Side-chain replacements in a nanobody against a GIY-YIG nuclease family protein

The target, a GIY-YIG nuclease family protein or one domain of it: MAFYLVRARPRRELVAELSHRLEQGEFHQLRPFGHALTHSLQEARWDSAAREAVWEEEDYCTPPLAQERAAVLDRYFENLRVERVREGEGWQQIASLPSLWEPATNPDGEGARP

The starting nanobody: QVQLVESGGGLVQPGGSLRLSCAASGSISSLNNVGWYRQAPGKQRELVAHIMLFGRTKYADSVKGRFTISRDNAKNTVYLQMNSLKPEDTAVYYCNELGLGLTGGGIVVNPNEDSWGQGTQVTVSS

The predicted pose of the binder on its target:
């Protein structure tokens, strides 16, 4: 069983769709990886310097993440790269990064007049 | 496209409490990303609180510790519990289904200009 530190650039126009599908639990039914992928994407971090989402993923296939990419990741991300790690080491490497899903900045739209 | 209806406003004394409701009309789609905004006469509409994916919440500094945003998915409703109300909380309150965008700094949220409702009036006065 292998684990990977995954880095990928989210497709800007689809991030809202991904967030909705994650909230609805839509990927849980994708076997065998669906629960692991859901957890990883919910806990994904944001590397603002690189403009990349980063997470640790448990691998269920050869080549690494082939099923996850075909079913989910390639729709929502580009330039996906992996680095093999031991379980938990990827999460430790990125522990200081903020959550991908935590709003970081930009209140500009909140003040819009009716 | 979801229509949102605000309710629960009214006249209350300083120190009092109100609970506002934001319900989706004619739809069973979930309210995952919702913000409460308020607008006092002659002022710009401002964000009060939002609830996001996985229950993440944020509050304007002026309401932290007094207001609580929550979501009931079974009722497809988002609430704003307002405690320790002050005269400066007087405003029309609106809920909005927020849009998510991505910038170099990360996820940002913006009001959906097509989802403003009529609002609900909150008046805090002795």
């Amino acid at each position: 069983m292998a684990f990977y530190l995954v880095r990928a650039r989210p497709r800007r126009e689809l991030v809202a769709e991904l967030s909705h599908r994650l909230e609805q639990g839509e990927f849980h039914q994708l076997r065998p990886f669906g629960h692991a992928l859901t957890h990883s994407l919910q806990e994904a971090r944001w590397d603002s310097a690189a403009r990349e989402a980063v997470w640790e993923e448990e691998d269920y296939c050869t080549p690494p993440l082939a099923q996850e990419r075909a079913a989910v990741l390639d729709r929502y991300f580009e330039n996906l790269r992996v680095e093999r790690v031991r379980e938990g080491e990827g999460w430790q490497q990125i522990a200081s990064l903020p959550s991908l899903w935590e709003p970081a900045t930009n209140p500009d739209g909140e003040g819009a007049r009716p | 496209q979801v229509q949102l209806v605000e309710s629960g406003g009214g006249l209350v004394q300083p120190g009092g409490s109100l609970r506002l409701s934001c319900a989706a009309s004619g739809s069973i789609s979930s309210l995952n990303n919702v913000g409460w905004y308020r607008q006092a006469p002659g002022k710009q509409r401002e964000l009060v609180a939002h609830i996001m994916l996985f229950g993440r919440t944020k509050y304007a500094d002026s309401v932290k510790g007094r207001f609580t945003i929550s979501r009931d998915n079974a009722k497809n409703t988002v609430y704003l519990q307002m405690n320790s109300l002050k005269p400066e909380d007087t405003a029309v309150y609106y809920c909005n289904e927020l849009g998510l965008g991505l910038t170099g700094g990360g996820i940002v949220v913006n009001p959906n200009e097509d989802s403003w409702g009529q609002g609900t009036q909150v008046t805090v006065s002795s």

The site included a helical stretch of the target from Arg12 to Gln24, the strand residues Trp46 and Arg51, and a loop running from Ser99 to Pro114. At the start, the nanobody's CDR1 met target His20, Glu23 and Gln24, CDR2 lay between the helix and the loop, and CDR3 reached from target Pro10 and Trp46 to the same loop.

Every structure and binding outcome here was computed from a model, and none was measured. Residues are numbered sequentially along each chain, without an antibody numbering scheme, and all replacements are in the nanobody.

Design 1. Phe54Tyr, in CDR2, was predicted to bind far worse than the starting design. Phe54 had nestled among target Leu22, Glu23, Gln42 and Trp101, with a backbone hydrogen bond to Glu23. The variant could not be placed reliably on the target. Tyrosine adds only a hydroxyl, so this niche may lack room for it or a partner to satisfy it.

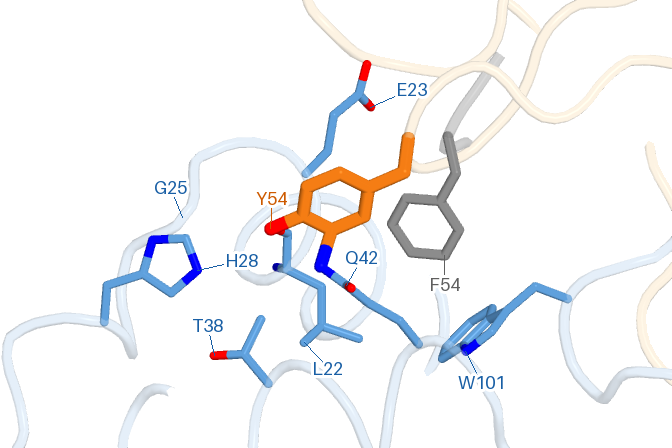
Phe54Tyr with target Leu22, Glu23, Gln42 and Trp101, showing the old side chain in gray, the new one in orange and target residues in blue. Here and below, any dashes link polar atoms that lie close in one sampled model; the text counts only contacts that most of the models share.

Design 2. With Phe54Lys in CDR2 and Leu100Phe and Ile107Leu in CDR3, the modeled interaction was greatly weakened, and no dependable pose emerged. The nanobody's Leu100 had only grazed target Ala16 and Ser19, whereas Ile107 had rested against target Val15 and Trp101. Putting a charge in the niche of Phe54 was a plausible cause, but the three effects could not be separated.

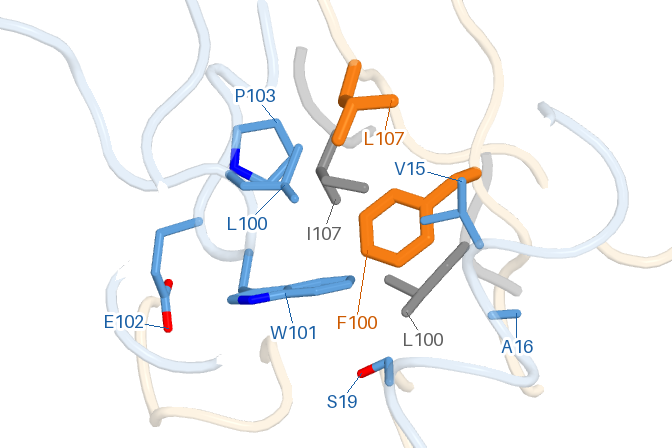
Ile107Leu and Leu100Phe with target Val15, Ala16, Ser19 and Trp101.

Design 3. For Leu53Gln in CDR2 with Leu100Thr and Leu102Met in CDR3, predicted binding was about level with the start. Gln53 only brushed target Ser19 and Trp101, where leucine had fitted closely, and Thr100 stayed peripheral. Met102 kept the contacts with target Pro10, Arg12 and Trp46 and added Val15, as suits another flexible, nonpolar side chain. The pose moved and some hydrogen bonds disappeared, so gains and losses may have canceled.

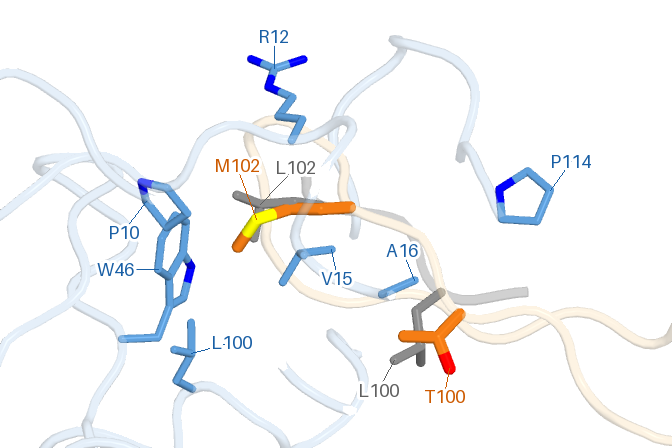
Leu102Met and Leu100Thr with target Pro10, Arg12, Val15, Ala16 and Trp46.

Design 4. The Leu53Ile variant was predicted to bind much like the starting design, which remained the best. Isoleucine retained leucine's contacts with target Ser19 and Trp101 and also reached Glu23, while the nanobody's Asn32 lost its hydrogen bond to target Gln24. The position appeared to accept either shape.

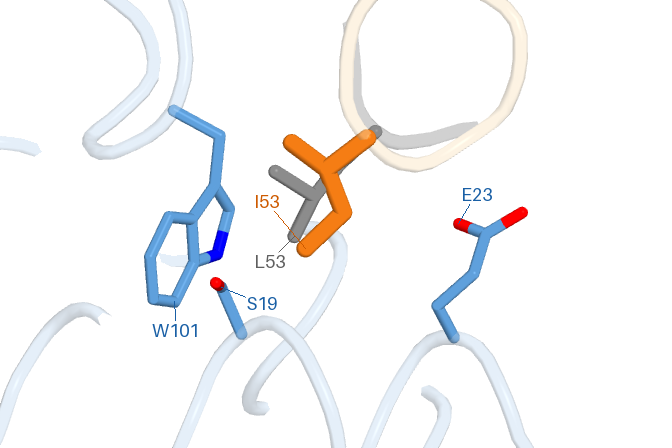
Leu53Ile with target Ser19, Glu23 and Trp101.

Design 5. With Met52Phe, in CDR2, the modeled interaction was strengthened, and this became the best design so far. Both side chains lay against target Pro103, and the nanobody's Ser30 lost a hydrogen bond to target Gln24, so the contacts alone did not explain the gain. Aromatic rings often stack well on proline, which may have given a better fit.

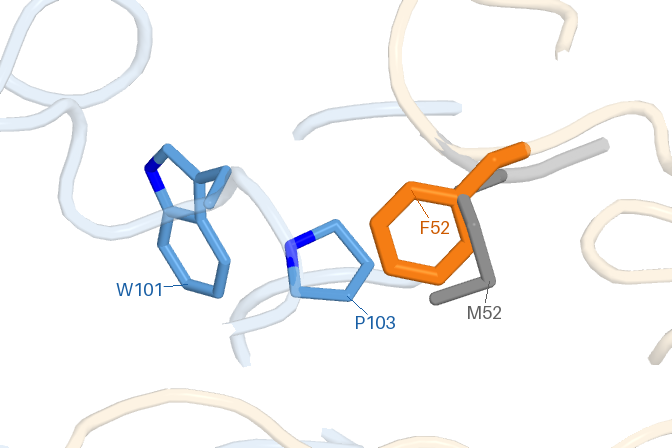
Met52Phe with target Trp101 and Pro103.

Design 6. For Asn33Leu in CDR1 with Phe52Lys and Leu53Asn in CDR2, predicted binding was lower than for the best design so far. Neither residue at position 33 made a lasting contact. Lys52 left target Pro103 for Glu102, and Asn53 hydrogen-bonded to target Ser19 while staying against Trp101. The nanobody repositioned, and its Ile107 lost a backbone hydrogen bond to target Ala104. Losing the ring at 52 may have mattered, though this design did not isolate it.

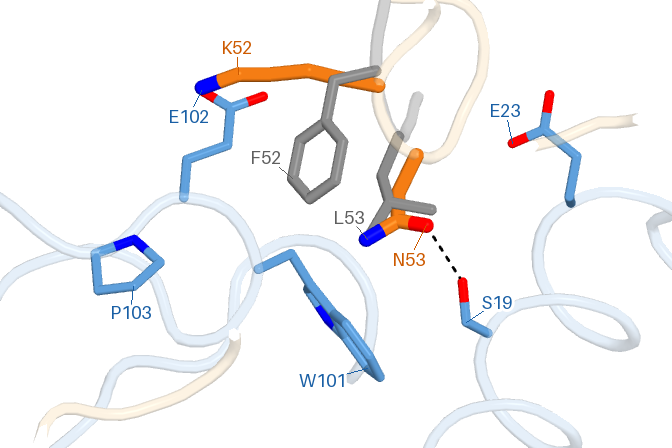
Leu53Asn and Phe52Lys with target Ser19, Trp101, Glu102 and Pro103.

Design 7. Gly104Asp, in CDR3, was predicted to bind better and was carried forward alongside Phe52. Glycine had offered only a backbone hydrogen bond to target Trp46. Aspartate kept that bond and formed salt bridges with target Arg12 and Arg51, and the nanobody's Ser30 regained its bond to target Gln24. The improvement probably came from placing a negative charge within reach of two positive ones.

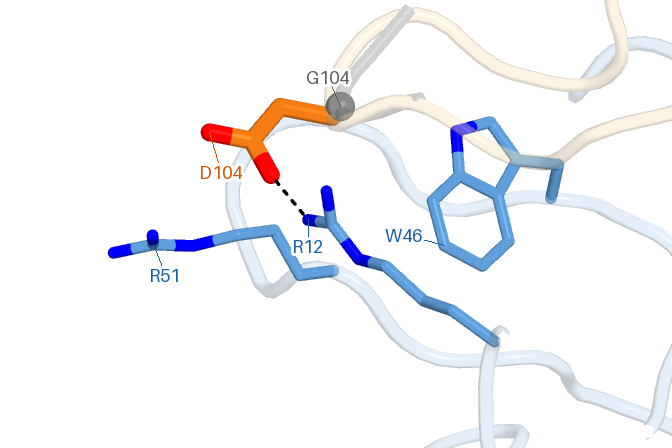
Gly104Asp with target Arg12, Trp46 and Arg51.

Design 8. With Leu98Lys, in CDR3, the modeled interaction was greatly weakened. Leucine had leaned on target Pro107, but lysine found no stable partner. The pose changed, adding backbone hydrogen bonds from CDR3 to target Arg12 and Trp46 but costing CDR1 contacts and a salt bridge between the nanobody's Lys58 and target Glu102. In this setting, lysine apparently could not stand in for the nonpolar contact.

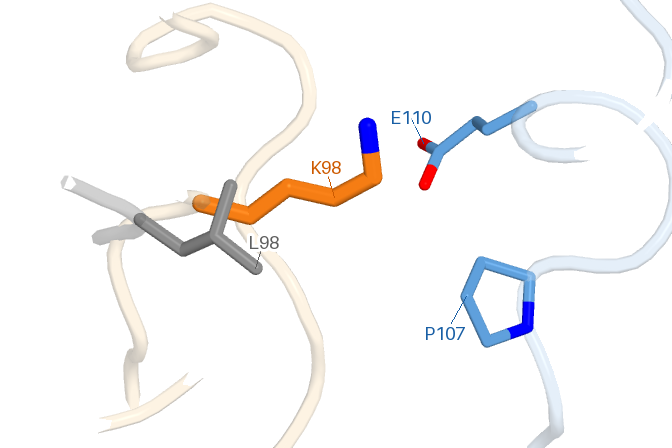
Leu98Lys with target Pro107 and Glu110.

Design 9. For Gly106Glu, in CDR3, predicted binding was far lower, with no trustworthy placement of the nanobody. Gly106 had made only slight contact with target Trp46 and Ala104. Glycine can matter without touching much, because it fits tight spaces and permits unusual backbone angles, and either property may have been needed here.

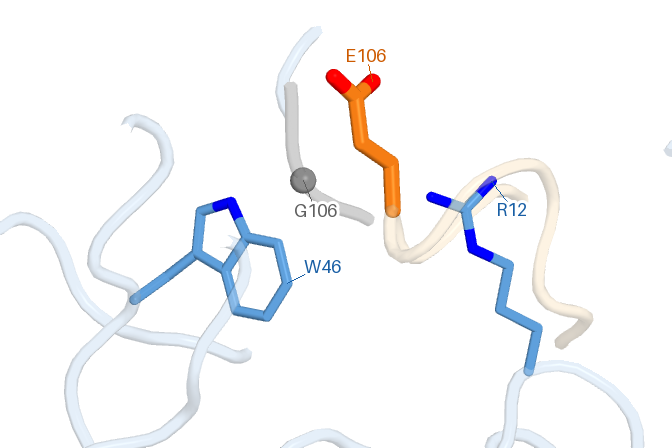
Gly106Glu laid onto the earlier design's pose, with target Arg12 and Trp46.

Design 10. Leu53Asn alone was predicted to bind about as well as the best design so far and was not kept. Asparagine exchanged leucine's nonpolar contact with target Ser19 for a hydrogen bond and still touched Trp101. A new hydrogen bond need not be a net gain, since both partners give up water to form it.

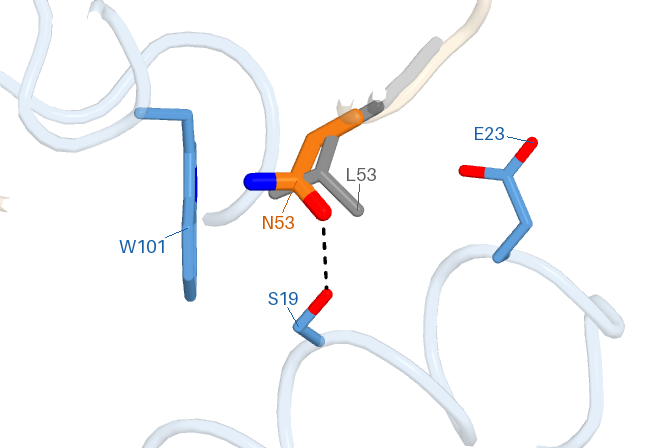
Leu53Asn with target Ser19, Glu23 and Trp101.

Design 11. With Phe52Lys alone, the modeled interaction was weakened. Lysine merely skimmed target Glu102 and Pro103, losing the ring's close contact with the proline. The pose shifted, and although the nanobody's Arg56 gained a salt bridge to target Glu43, its Lys58 lost one to Glu102. This suggested that Phe52Lys had also contributed to the decline in design 6.

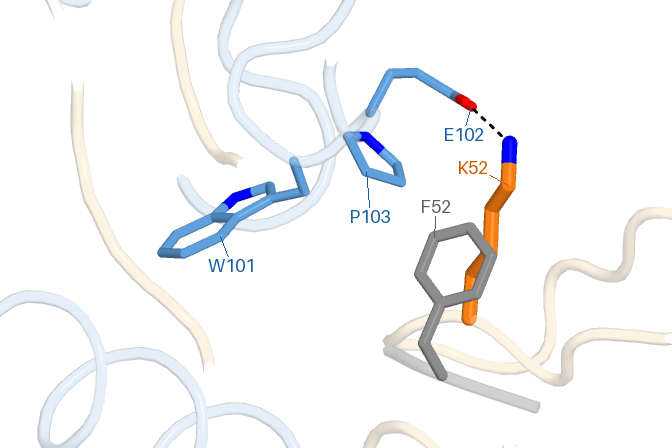
Phe52Lys with target Trp101, Glu102 and Pro103.

Design 12. For Asn33Ile, Leu53Asn and Leu98Lys together, predicted binding was higher, and all three entered the best design so far. Where Asn33 had made no lasting contact, Ile33 lay against target Pro103 and Pro107. Asn53 now hydrogen-bonded to target Glu23, and Lys98 kept leucine's contact with Pro107. The nanobody settled differently, bringing CDR1 against target Ala16, Ser19 and His20. Individually, Leu53Asn had been neutral and Leu98Lys very unfavorable. Ile33 may have supported a pose that accommodated lysine, but it was never tried alone, so the gain belonged to the combination.

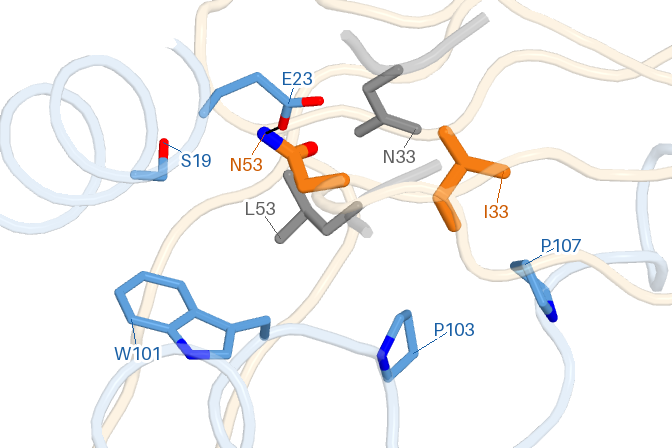
Leu53Asn and Asn33Ile with target Ser19, Glu23, Pro103 and Pro107.

Design 13. Leu100Glu was predicted to bind far worse than the best design so far. The nanobody's Leu100, peripheral in the original pose, had come to rest on target Pro103. Glutamate held no contact, and as the pose moved, the nanobody's Leu31 lost target Ala16 and Ser19 and its Ile33 lost Pro107. A carboxylate was probably a poor match for the nonpolar proline surface.

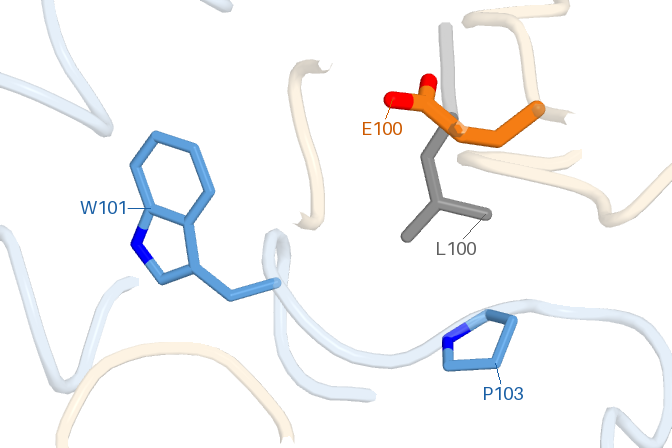
Leu100Glu with target Trp101 and Pro103.

Design 14. With His50Arg in CDR2 and Leu102Arg and Gly105Phe in CDR3, the modeled interaction was greatly weakened. Arg50 lost histidine's contact with target Pro107. Leu102 had fitted among target Pro10, Arg12, Val15 and Trp46, but Arg102 only brushed Val15. Phe105 made a backbone hydrogen bond to target Trp46, which glycine had just grazed, while the pose shifted and CDR1 contacts fell away. Repulsion between Arg102 and target Arg12 was one possible cause among the three changes.

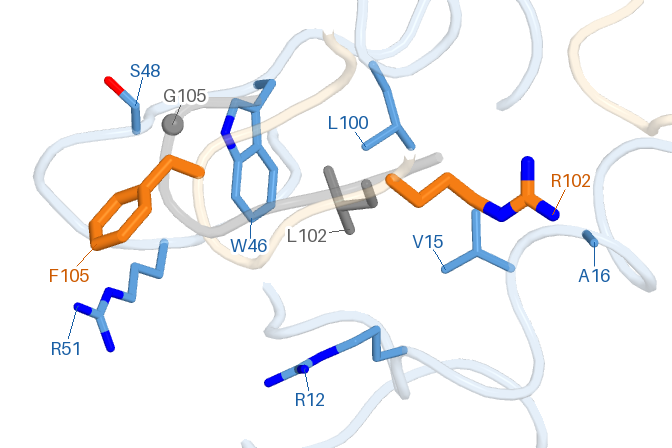
Leu102Arg and Gly105Phe with target Arg12, Val15, Trp46 and Ser48.

Design 15. For Phe52Pro, Phe54Met and Ile107Val, predicted binding was far lower, and the model found no convincing pose. In the best design so far, Phe52 lay against target Glu102, Phe54 filled its niche beside target Leu22 and Trp101, and Ile107 covered target Trp101 to Pro103. Removing two rings and shortening the isoleucine probably sacrificed much of that fit, and proline may also have strained CDR2.

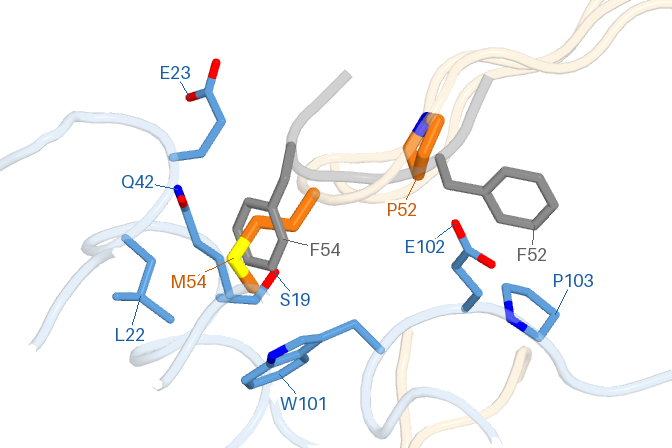
Phe54Met and Phe52Pro with target Leu22, Glu23, Trp101, Glu102 and Pro103.

Design 16. Ser30Asp and Leu31Phe in CDR1, with Phe52Tyr in CDR2, were predicted to bind worse than the best design so far. Asp30 touched target Ala16 and His20 but lost the backbone hydrogen bond to Ser19. Phe31 added target Val15 and Trp101 to leucine's contacts, while Tyr52 left target Glu102 and only skimmed Pro103 and Pro107. The losses may have outweighed the larger ring's reach, though no single replacement could be blamed.

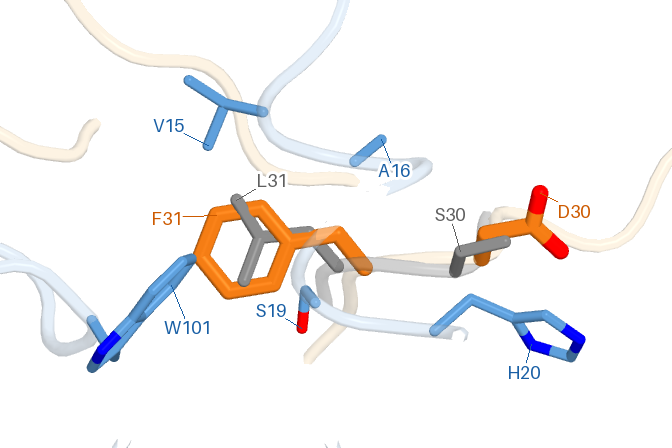
Leu31Phe and Ser30Asp with target Val15, Ala16, Ser19, His20 and Trp101.

The best overall was design 12, carrying Asn33Ile, Met52Phe, Leu53Asn, Leu98Lys and Gly104Asp. Its interface was modeled with confidence, and it was predicted to bind far better than the starting nanobody.

Its sequence: QVQLVESGGGLVQPGGSLRLSCAASGSISSLNIVGWYRQAPGKQRELVAHIFNFGRTKYADSVKGRFTISRDNAKNTVYLQMNSLKPEDTAVYYCNEKGLGLTDGGIVVNPNEDSWGQGTQVTVSS

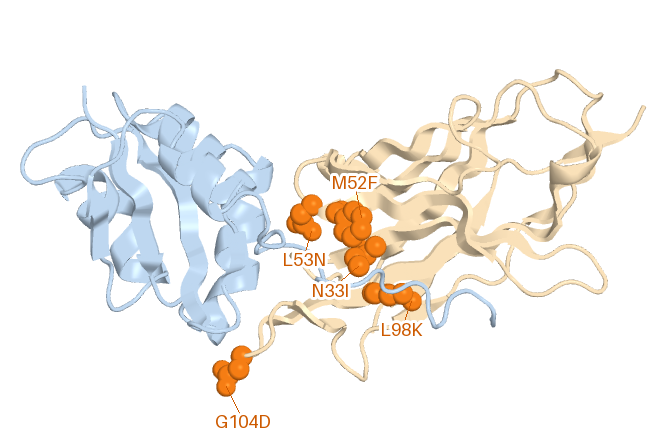
The whole final complex, with the target in pale blue, the nanobody in pale orange and side chains that differ from the start as orange spheres.

Against this target, the predictions favored phenylalanine at nanobody position 54, in the niche formed by target Leu22, Glu23, Gln42 and Trp101, and another at 52, beside target Glu102 and Pro103. They favored aspartate at 104, facing target Arg12 and Arg51. The best design also set nonpolar side chains at 33, 100 and 107 against the target's proline-rich loop, and leucine at 102 near target Trp46. Position 53 accepted both nonpolar and amide side chains, whereas lysine at 98 was favored only together with Ile33 and Asn53.

The predictions argued against tyrosine at 54, lysine at 52, and glutamate at 100 or in place of Gly106. Every design that replaced Phe54 lost its pose, and the clearest gain from adding a charge came where opposite charges on the target were within reach.